The target was acetone carboxylase from Planosporangium, possibly a single domain of it, and the binder was a nanobody. Residues are numbered sequentially along each chain, not by an antibody scheme.

Target sequence: MLIKTTSCDVGVRIDLSCDSCDLLFLPRPSTPQVLSAVWKAAAARGWKATEPGPRGRHYCPACADLLAGGRVAEVVEPEAYPRKSA

Starting design: QVQLQESGGGLVQAGGSLRLSCAASGTISSILGMGWYRQAPGKERELVAGIFRNGYEEYADSVKGRFTISRDNAKNTVYLQMNSLKPEDTAVYYCAVAELLSGPYFEYKFYWGQGTQVTVSS

Modelled complex:
């Protein structure tokens, strides 16, 4: 799920979560808060979408791998990134 | 470290039913999803059905309405109920699990079962 939230107090926030497991994508602080930049960062780490933009479903690398029939059966782990809470 | 034990395959006549089971054992941190996959001779492996941590279910179009995936979280077990079986369903069926590894970073591991043969005679 890719959602843009606009607030008069804090400006624009982009949130990305996995539609099958609810995992949050945590972009680097340097990532611009625009849909295309957040998605580009997530896609570089193995996130997948059913269609371009916010309308489709979005999947973390693990769930995308399951859905793709394990065609990346060599364990291709995406680049590690911090979890929101451990 | 995770071991998958598949069962329930065999030979069945067209129109028949089978139920596959896959139990995950060993030390498991967190399961992001579990699924059933199949590979027929000369074909690529394909997802048959998946069940994910938030309850999302996915089915291949060719099995919708005939197959049902379910899970028992207390036993880390996934089931595939296969009804109205067709000769085209003949394949080796594999169970898979995506484990979210414990640690400070997002890392996951994919485990595969050894496969169980399902043969549907006409």
């Amino acid at each position: 799920m890719l959602i843009k939230t606009t607030s008069c107090d804090v400006g624009v926030r982009i949130d990305l979560s996995c539609d099958s497991c609810d995992l949050l994508f945590l972009p680097r602080p340097s990532t611009p808060q625009v849909l295309s930049a957040v998605w580009k960062a997530a896609a570089a780490r193995g996130w997948k979408a059913t269609e371009p933009g916010p309308r489709g479903r979005h999947y973390c690398p693990a769930c995308a791998d399951l859905l793709a029939g394990g065609r990346v059966a060599e364990v291709v782990e995406p680049e590690a990134y911090p979890r929101k809470s451990a | 470290q995770v071991q998958l034990q598949e069962s329930g395959g065999g030979l069945v006549q067209a129109g028949g039913s089978l139920r596959l089971s896959c139990a995950a054992s060993g030390t498991i941190s967190s399961i992001l999803g579990m699924g059933w996959y199949r590979q027929a001779p000369g074909k690529e492996r394909e997802l048959v059905a998946g069940i994910f941590r938030n309850g999302y279910e996915e089915y291949a179009d060719s099995v919708k309405g005939r197959f049902t995936i379910s899970r028992d979280n207390a036993k880390n077990t996934v089931y595939l109920q296969m009804n109205s079986l067709k000769p085209e369903d003949t394949a080796v069926y594999y169970c898979a699990v995506a484990e979210l590894l414990s640690g400070p970073y997002f890392e996951y591991k994919f485990y595969w079962g050894q496969g169980t043969q399902v043969t549907v005679s006409s």

The starting design sat across a target loop running from D19 to L23 and a helical stretch from P61 to L67. The binder's CDR2 met the loop through R53, N54 and Y56, with L32 of CDR1 alongside. Its F52 and framework residues Y37 and L47 lay against the helical stretch, as did F106, Y108 and F110 of CDR3. All structures and binding outcomes here were computed, with no experiment behind them.

The first step was F52→Y in CDR2, and next to the starting design this variant was predicted to bind far worse. The phenylalanine had nestled among the target's S20, C63, L66 and L67, whereas the tyrosine variant could not be placed reliably. That largely nonpolar site may have had no room or partner for a hydroxyl.

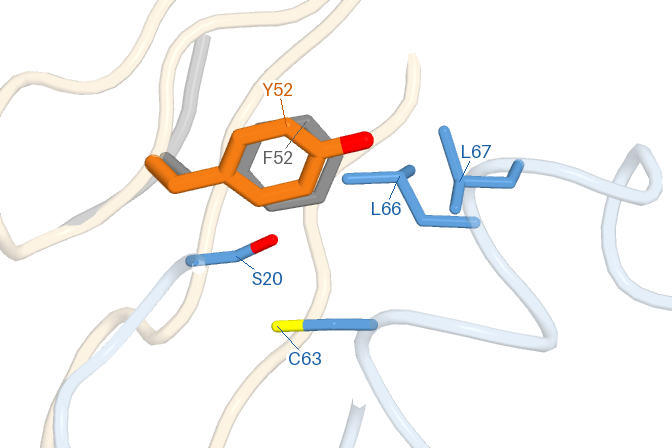
F52→Y near target S20, C63, L66 and L67, with the old side chain gray, the new one orange and target residues blue. Here and below, any dashes link polar atoms that lie close in one sampled model; the text follows the consensus of the predictions, so the two can differ.

Following M34→S in CDR1, the binder was expected to bind more strongly. Both methionine and serine only grazed the target's L66, so the contacts did not explain the gain. The substitution was carried forward.

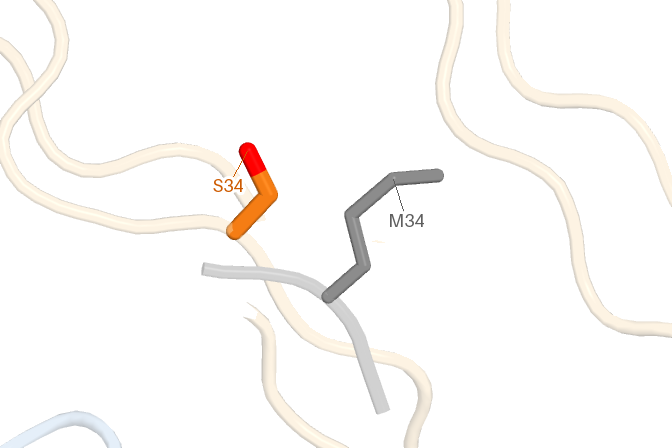
M34→S, with no target residue close enough to be drawn.

F106→Q in CDR3 was predicted to strengthen binding. Phenylalanine had rested on the target's L23 and P61. Glutamine lay against L23 and L26 and hydrogen-bonded to the backbone of L24 and L26. An amide can pair with exposed loop backbone as a phenyl ring cannot, which probably helped, though the pose also shifted. Q106 joined S34 in the best design so far.

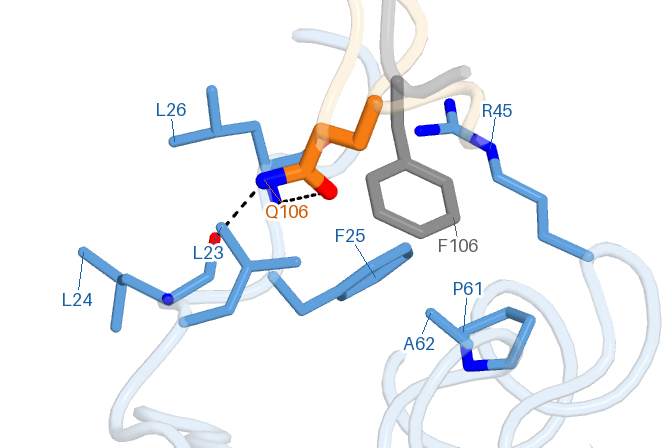
F106→Q with target residues including L23, L24, L26 and P61.

Adding Y56→T in CDR2 made no real difference to modeled binding. Tyrosine had leaned on the target's S20, while threonine merely brushed D19 and S20. The ring seemed dispensable, but with nothing gained, Y56 stayed.

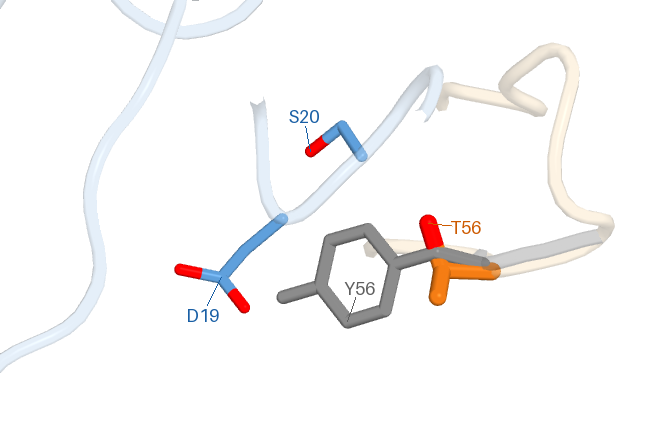
Y56→T beside target D19 and S20, with the old binder laid onto the new pose.

The modeled complex suggested that E58→Y, also in CDR2, left binding about the same. Either side chain lay against the target's L67, so exchanging a charge for a ring brought no new partner. E58 was retained.

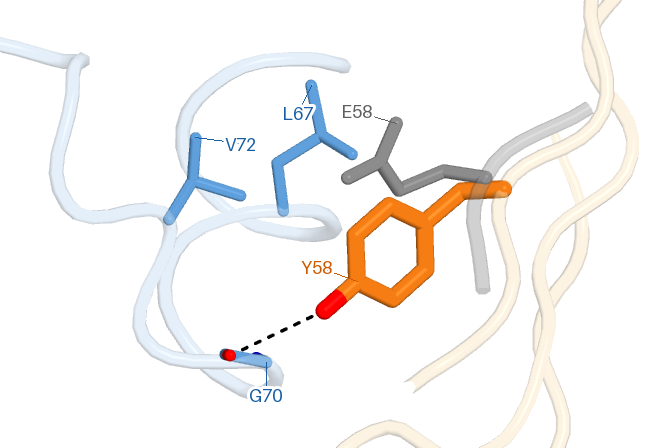
E58→Y with target L67, G70 and V72.

Next to the best design so far, the L32→K variant in CDR1 was predicted to bind far worse. Leucine had touched the target's C21, but lysine met A62 instead. The binder also lost the hydrogen bonds from R53 to the C21 backbone and from Q106 to the L26 backbone. A long, charged side chain probably suited this nonpolar spot poorly and unsettled its neighbors.

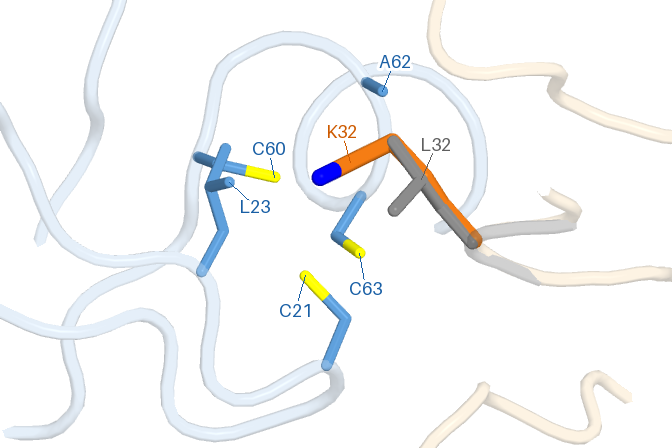
L32→K near target C21, L23 and A62, with the old binder laid onto the new pose.

Following N54→Y in CDR2, modeled binding was weaker. Asparagine had hydrogen-bonded to the target's D22 and the backbone of D19, and its own backbone had paired with that of S20. Tyrosine only rested against C21 and D22. Losing that polar network likely outweighed a new hydrogen bond from the binder's R45 to the target's G69 backbone.

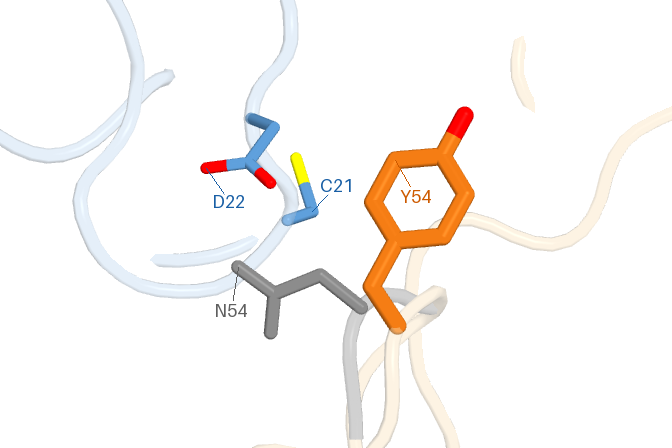
N54→Y beside target C21 and D22, with the old binder laid onto the new pose.

Y108→P in CDR3 was predicted to weaken binding. Tyrosine had covered the target's P61, A62 and D65 and hydrogen-bonded to D65. Proline reached only A62, which the binder's F110 now touched as well. Proline lacks both the reach and the hydroxyl, and it may also have constrained the loop.

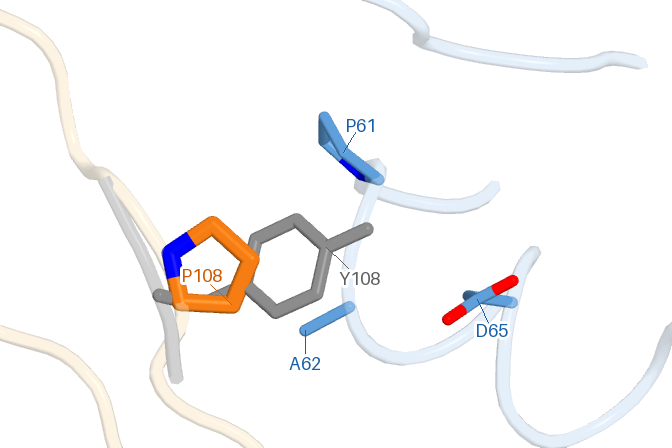
Y108→P with target P61, A62 and D65.

Adding Q106→W made the expected binding weaker. Tryptophan kept the contacts with the target's L23 and L26 but lost the backbone hydrogen bonds, and new contacts from the binder's Y105 to the target's R28 and R45 did not compensate. Both aromatic residues tried here had trailed glutamine, suggesting that hydrogen bonding mattered more than bulk.

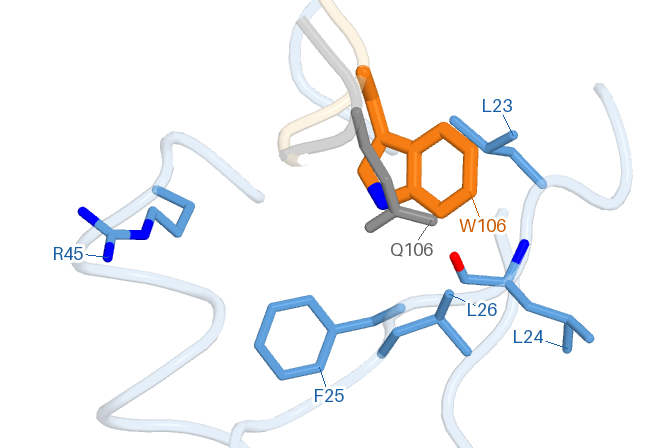
Q106→W with target L23, L24, F25, L26 and R45.

The modeled complex suggested that Y56→F did not appreciably change binding. Phenylalanine leaned on the target's S20 just as tyrosine had, so the hydroxyl appeared to contribute little. The design kept Y56.

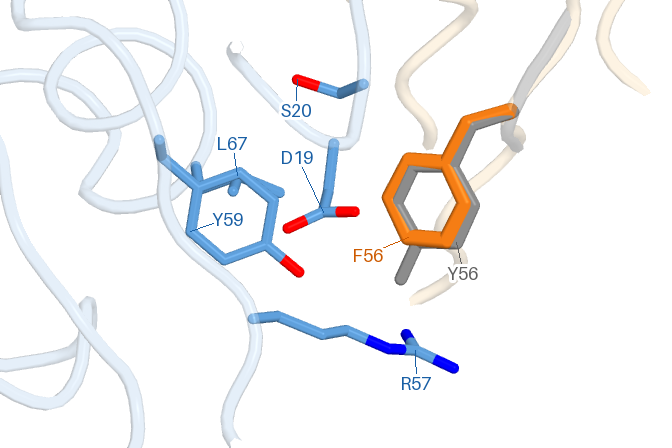
Y56→F with target residues including D19, S20 and R57.

Against the best design so far, the Y56→P variant was predicted to bind worse. Proline made no lasting contact with the target, and the binder's N54 lost its hydrogen bond to the D19 backbone and its packing against S20. Since threonine had been tolerated, the likely cause was proline's rigid backbone disturbing CDR2, more than the missing ring.

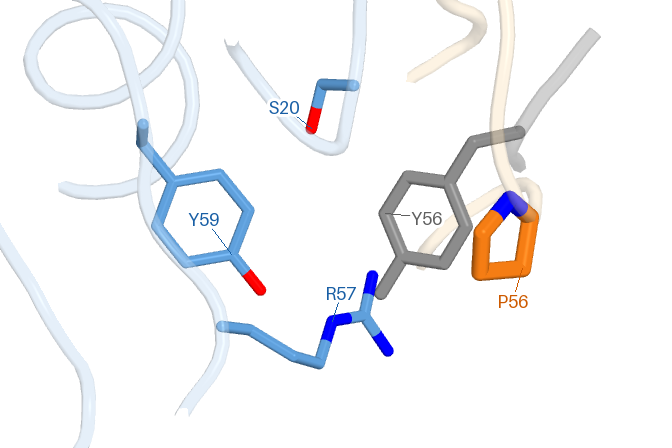
Y56→P with target S20, R57 and Y59.

Following G35→A in CDR1, the binder was expected to bind about as strongly as before. Both residues were at the fringe of the target's L66. The binder's Y37 lost its packing against L66, and its E44 lost a salt bridge with the target's R71, at no evident cost. G35 remained.

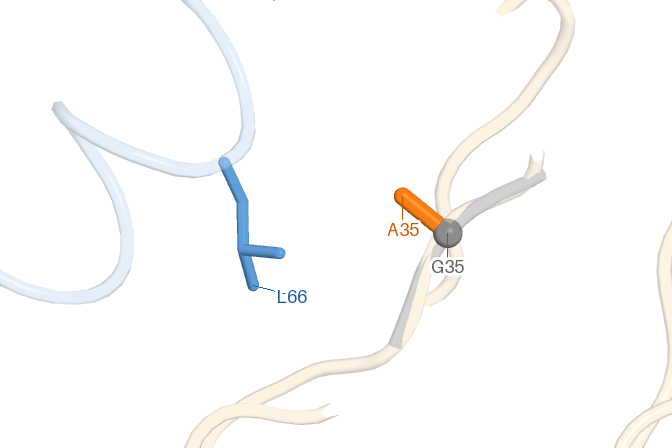
G35→A near target L66, with the old binder laid onto the new pose.

F110→K in CDR3 was predicted to strengthen binding. Phenylalanine had lain against the target's D65 and L66. Lysine gave up L66 but stayed alongside D65 and formed a salt bridge with it. A positive charge plausibly suited this acidic residue better than a nonpolar ring did, and K110 was carried forward with S34 and Q106.

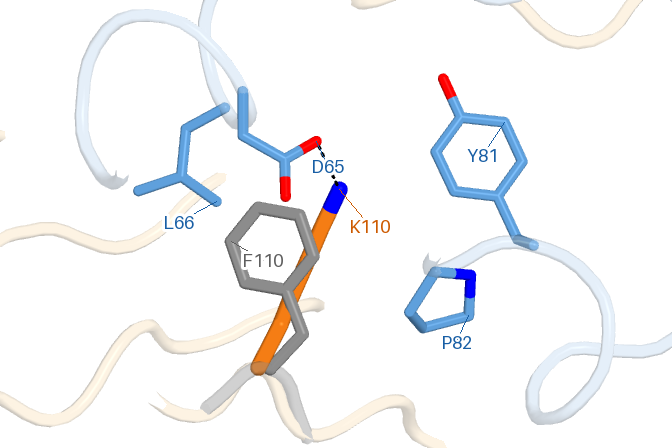
F110→K near target D65 and L66, with the old binder laid onto the new pose.

Adding S34→K left modeled binding much as it was. Lysine, like serine and methionine before it, only skimmed the target's L66. Side chains so different faring alike argued against small size as the reason for serine's earlier gain. S34 stayed.

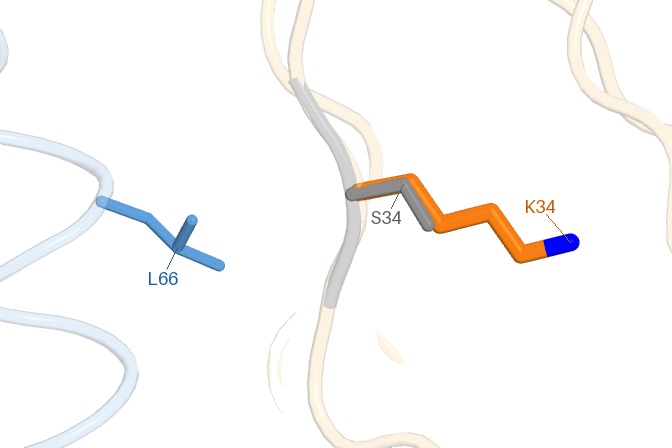
S34→K with target L66.

The modeled complex suggested that E58→H neither tightened nor loosened binding. Histidine kept the contact with the target's L67 and also reached V75, while the binder's L47 gained a backbone hydrogen bond with the target's G69. Extra contacts did not amount to a better design, and E58 remained.

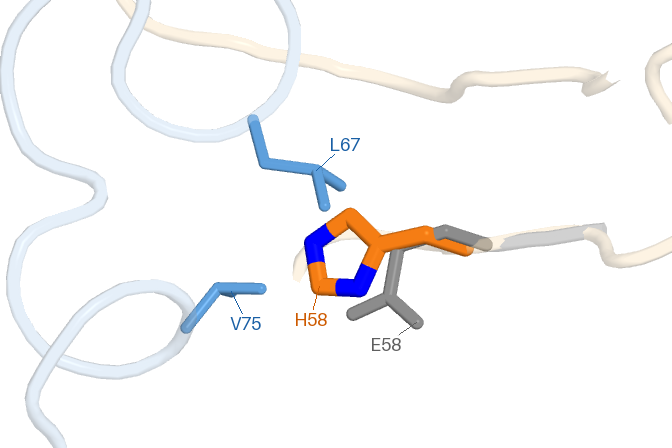
E58→H with target L67 and V75.

The L101→T variant in CDR3 was predicted to bind about as well as the best design so far. L101 had hydrogen-bonded through its backbone to the target's R83 at the start, but by now neither leucine nor threonine engaged the target consistently. That probably explained the indifference, and L101 was kept.

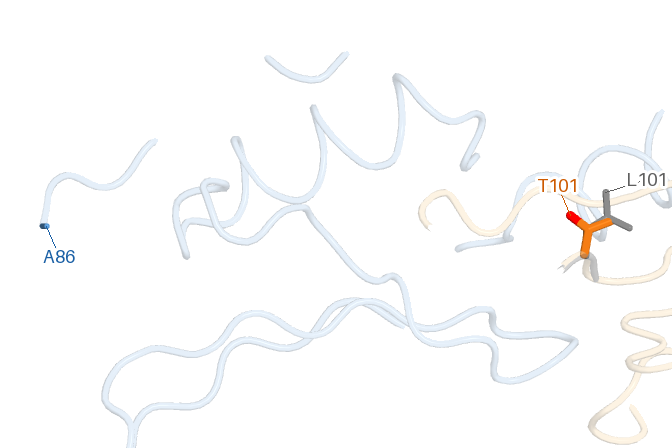
L101→T with target A86.

Following L32→Y, the binder was expected to bind more weakly. Leucine now touched the target's C21 and A62. Tyrosine added L23 and C60, and the binder's Y56 reached the target's R57. However, the binder's L100 lost contact with L23, and Q106 lost its hydrogen bond to the L26 backbone, as it had with lysine. Longer side chains here seemed to disturb CDR3.

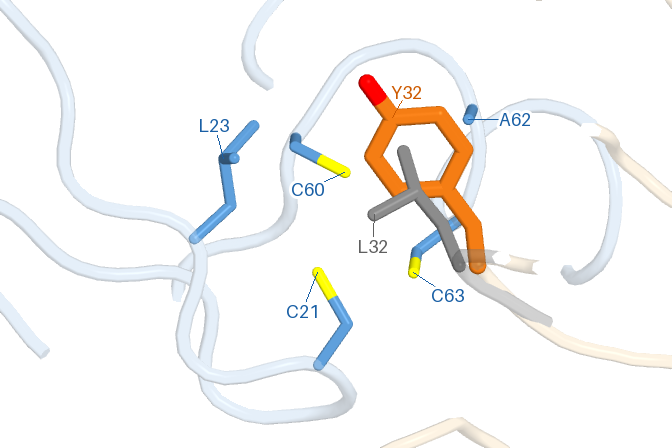
L32→Y with target C21, L23, C60, A62 and C63.

Y56→T, tried again with K110 in place, was predicted to leave binding essentially unchanged. Threonine once more traded tyrosine's contact with the target's S20 for a light touch on D19 and S20. The binder's N54 gained a hydrogen bond to the S20 backbone without clear benefit, so Y56 stayed.

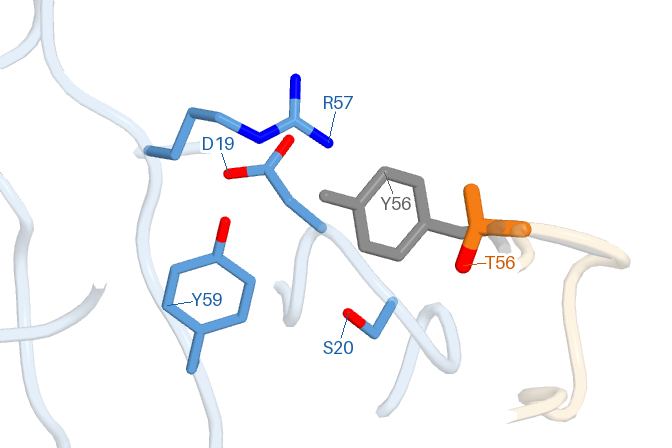
Y56→T with target D19, S20, R57 and Y59.

The best design overall carried M34→S, F106→Q and F110→K. It was predicted to bind far better than the starting design, with a confidently modeled interface.

Final design: QVQLQESGGGLVQAGGSLRLSCAASGTISSILGSGWYRQAPGKERELVAGIFRNGYEEYADSVKGRFTISRDNAKNTVYLQMNSLKPEDTAVYYCAVAELLSGPYQEYKKYWGQGTQVTVSS

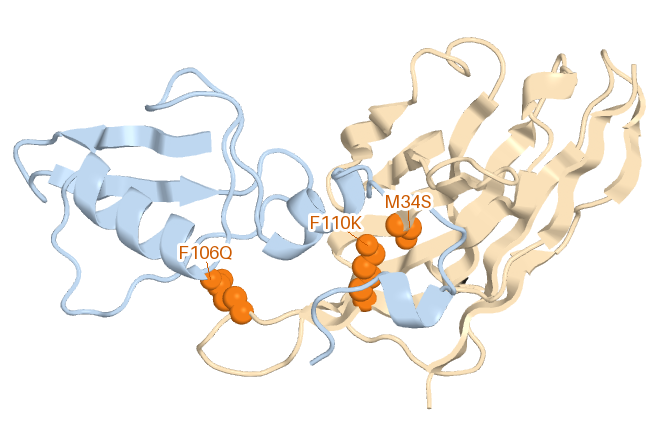
The final complex, with the target pale blue, the binder pale orange and the side chains that differ from the start as orange spheres.

For this target, the predictions favored a nonpolar center bordered by well-matched polar groups. The binder's F52 sat against the target's C63, L66 and L67, flanked by Y37 and L47, while a compact L32 met C21 and A62. Along the target's loop, the favored residues were amides: N54 for the D19 to D22 stretch, beside R53, and Q106 for the backbone of L24 and L26. At the target's D65, the models preferred a hydrogen-bonding ring at binder position 108 and a positive charge at 110.

Serine was favored over methionine at binder position 34 for unclear reasons, with lysine about as good. Positions 35, 58 and 101 tolerated the substitutions tried, and 56 accepted threonine or phenylalanine. The predictions argued against a hydroxyl on F52, lysine or tyrosine at 32, aromatic rings in place of the amides at 54 and 106, and proline at 56 or 108.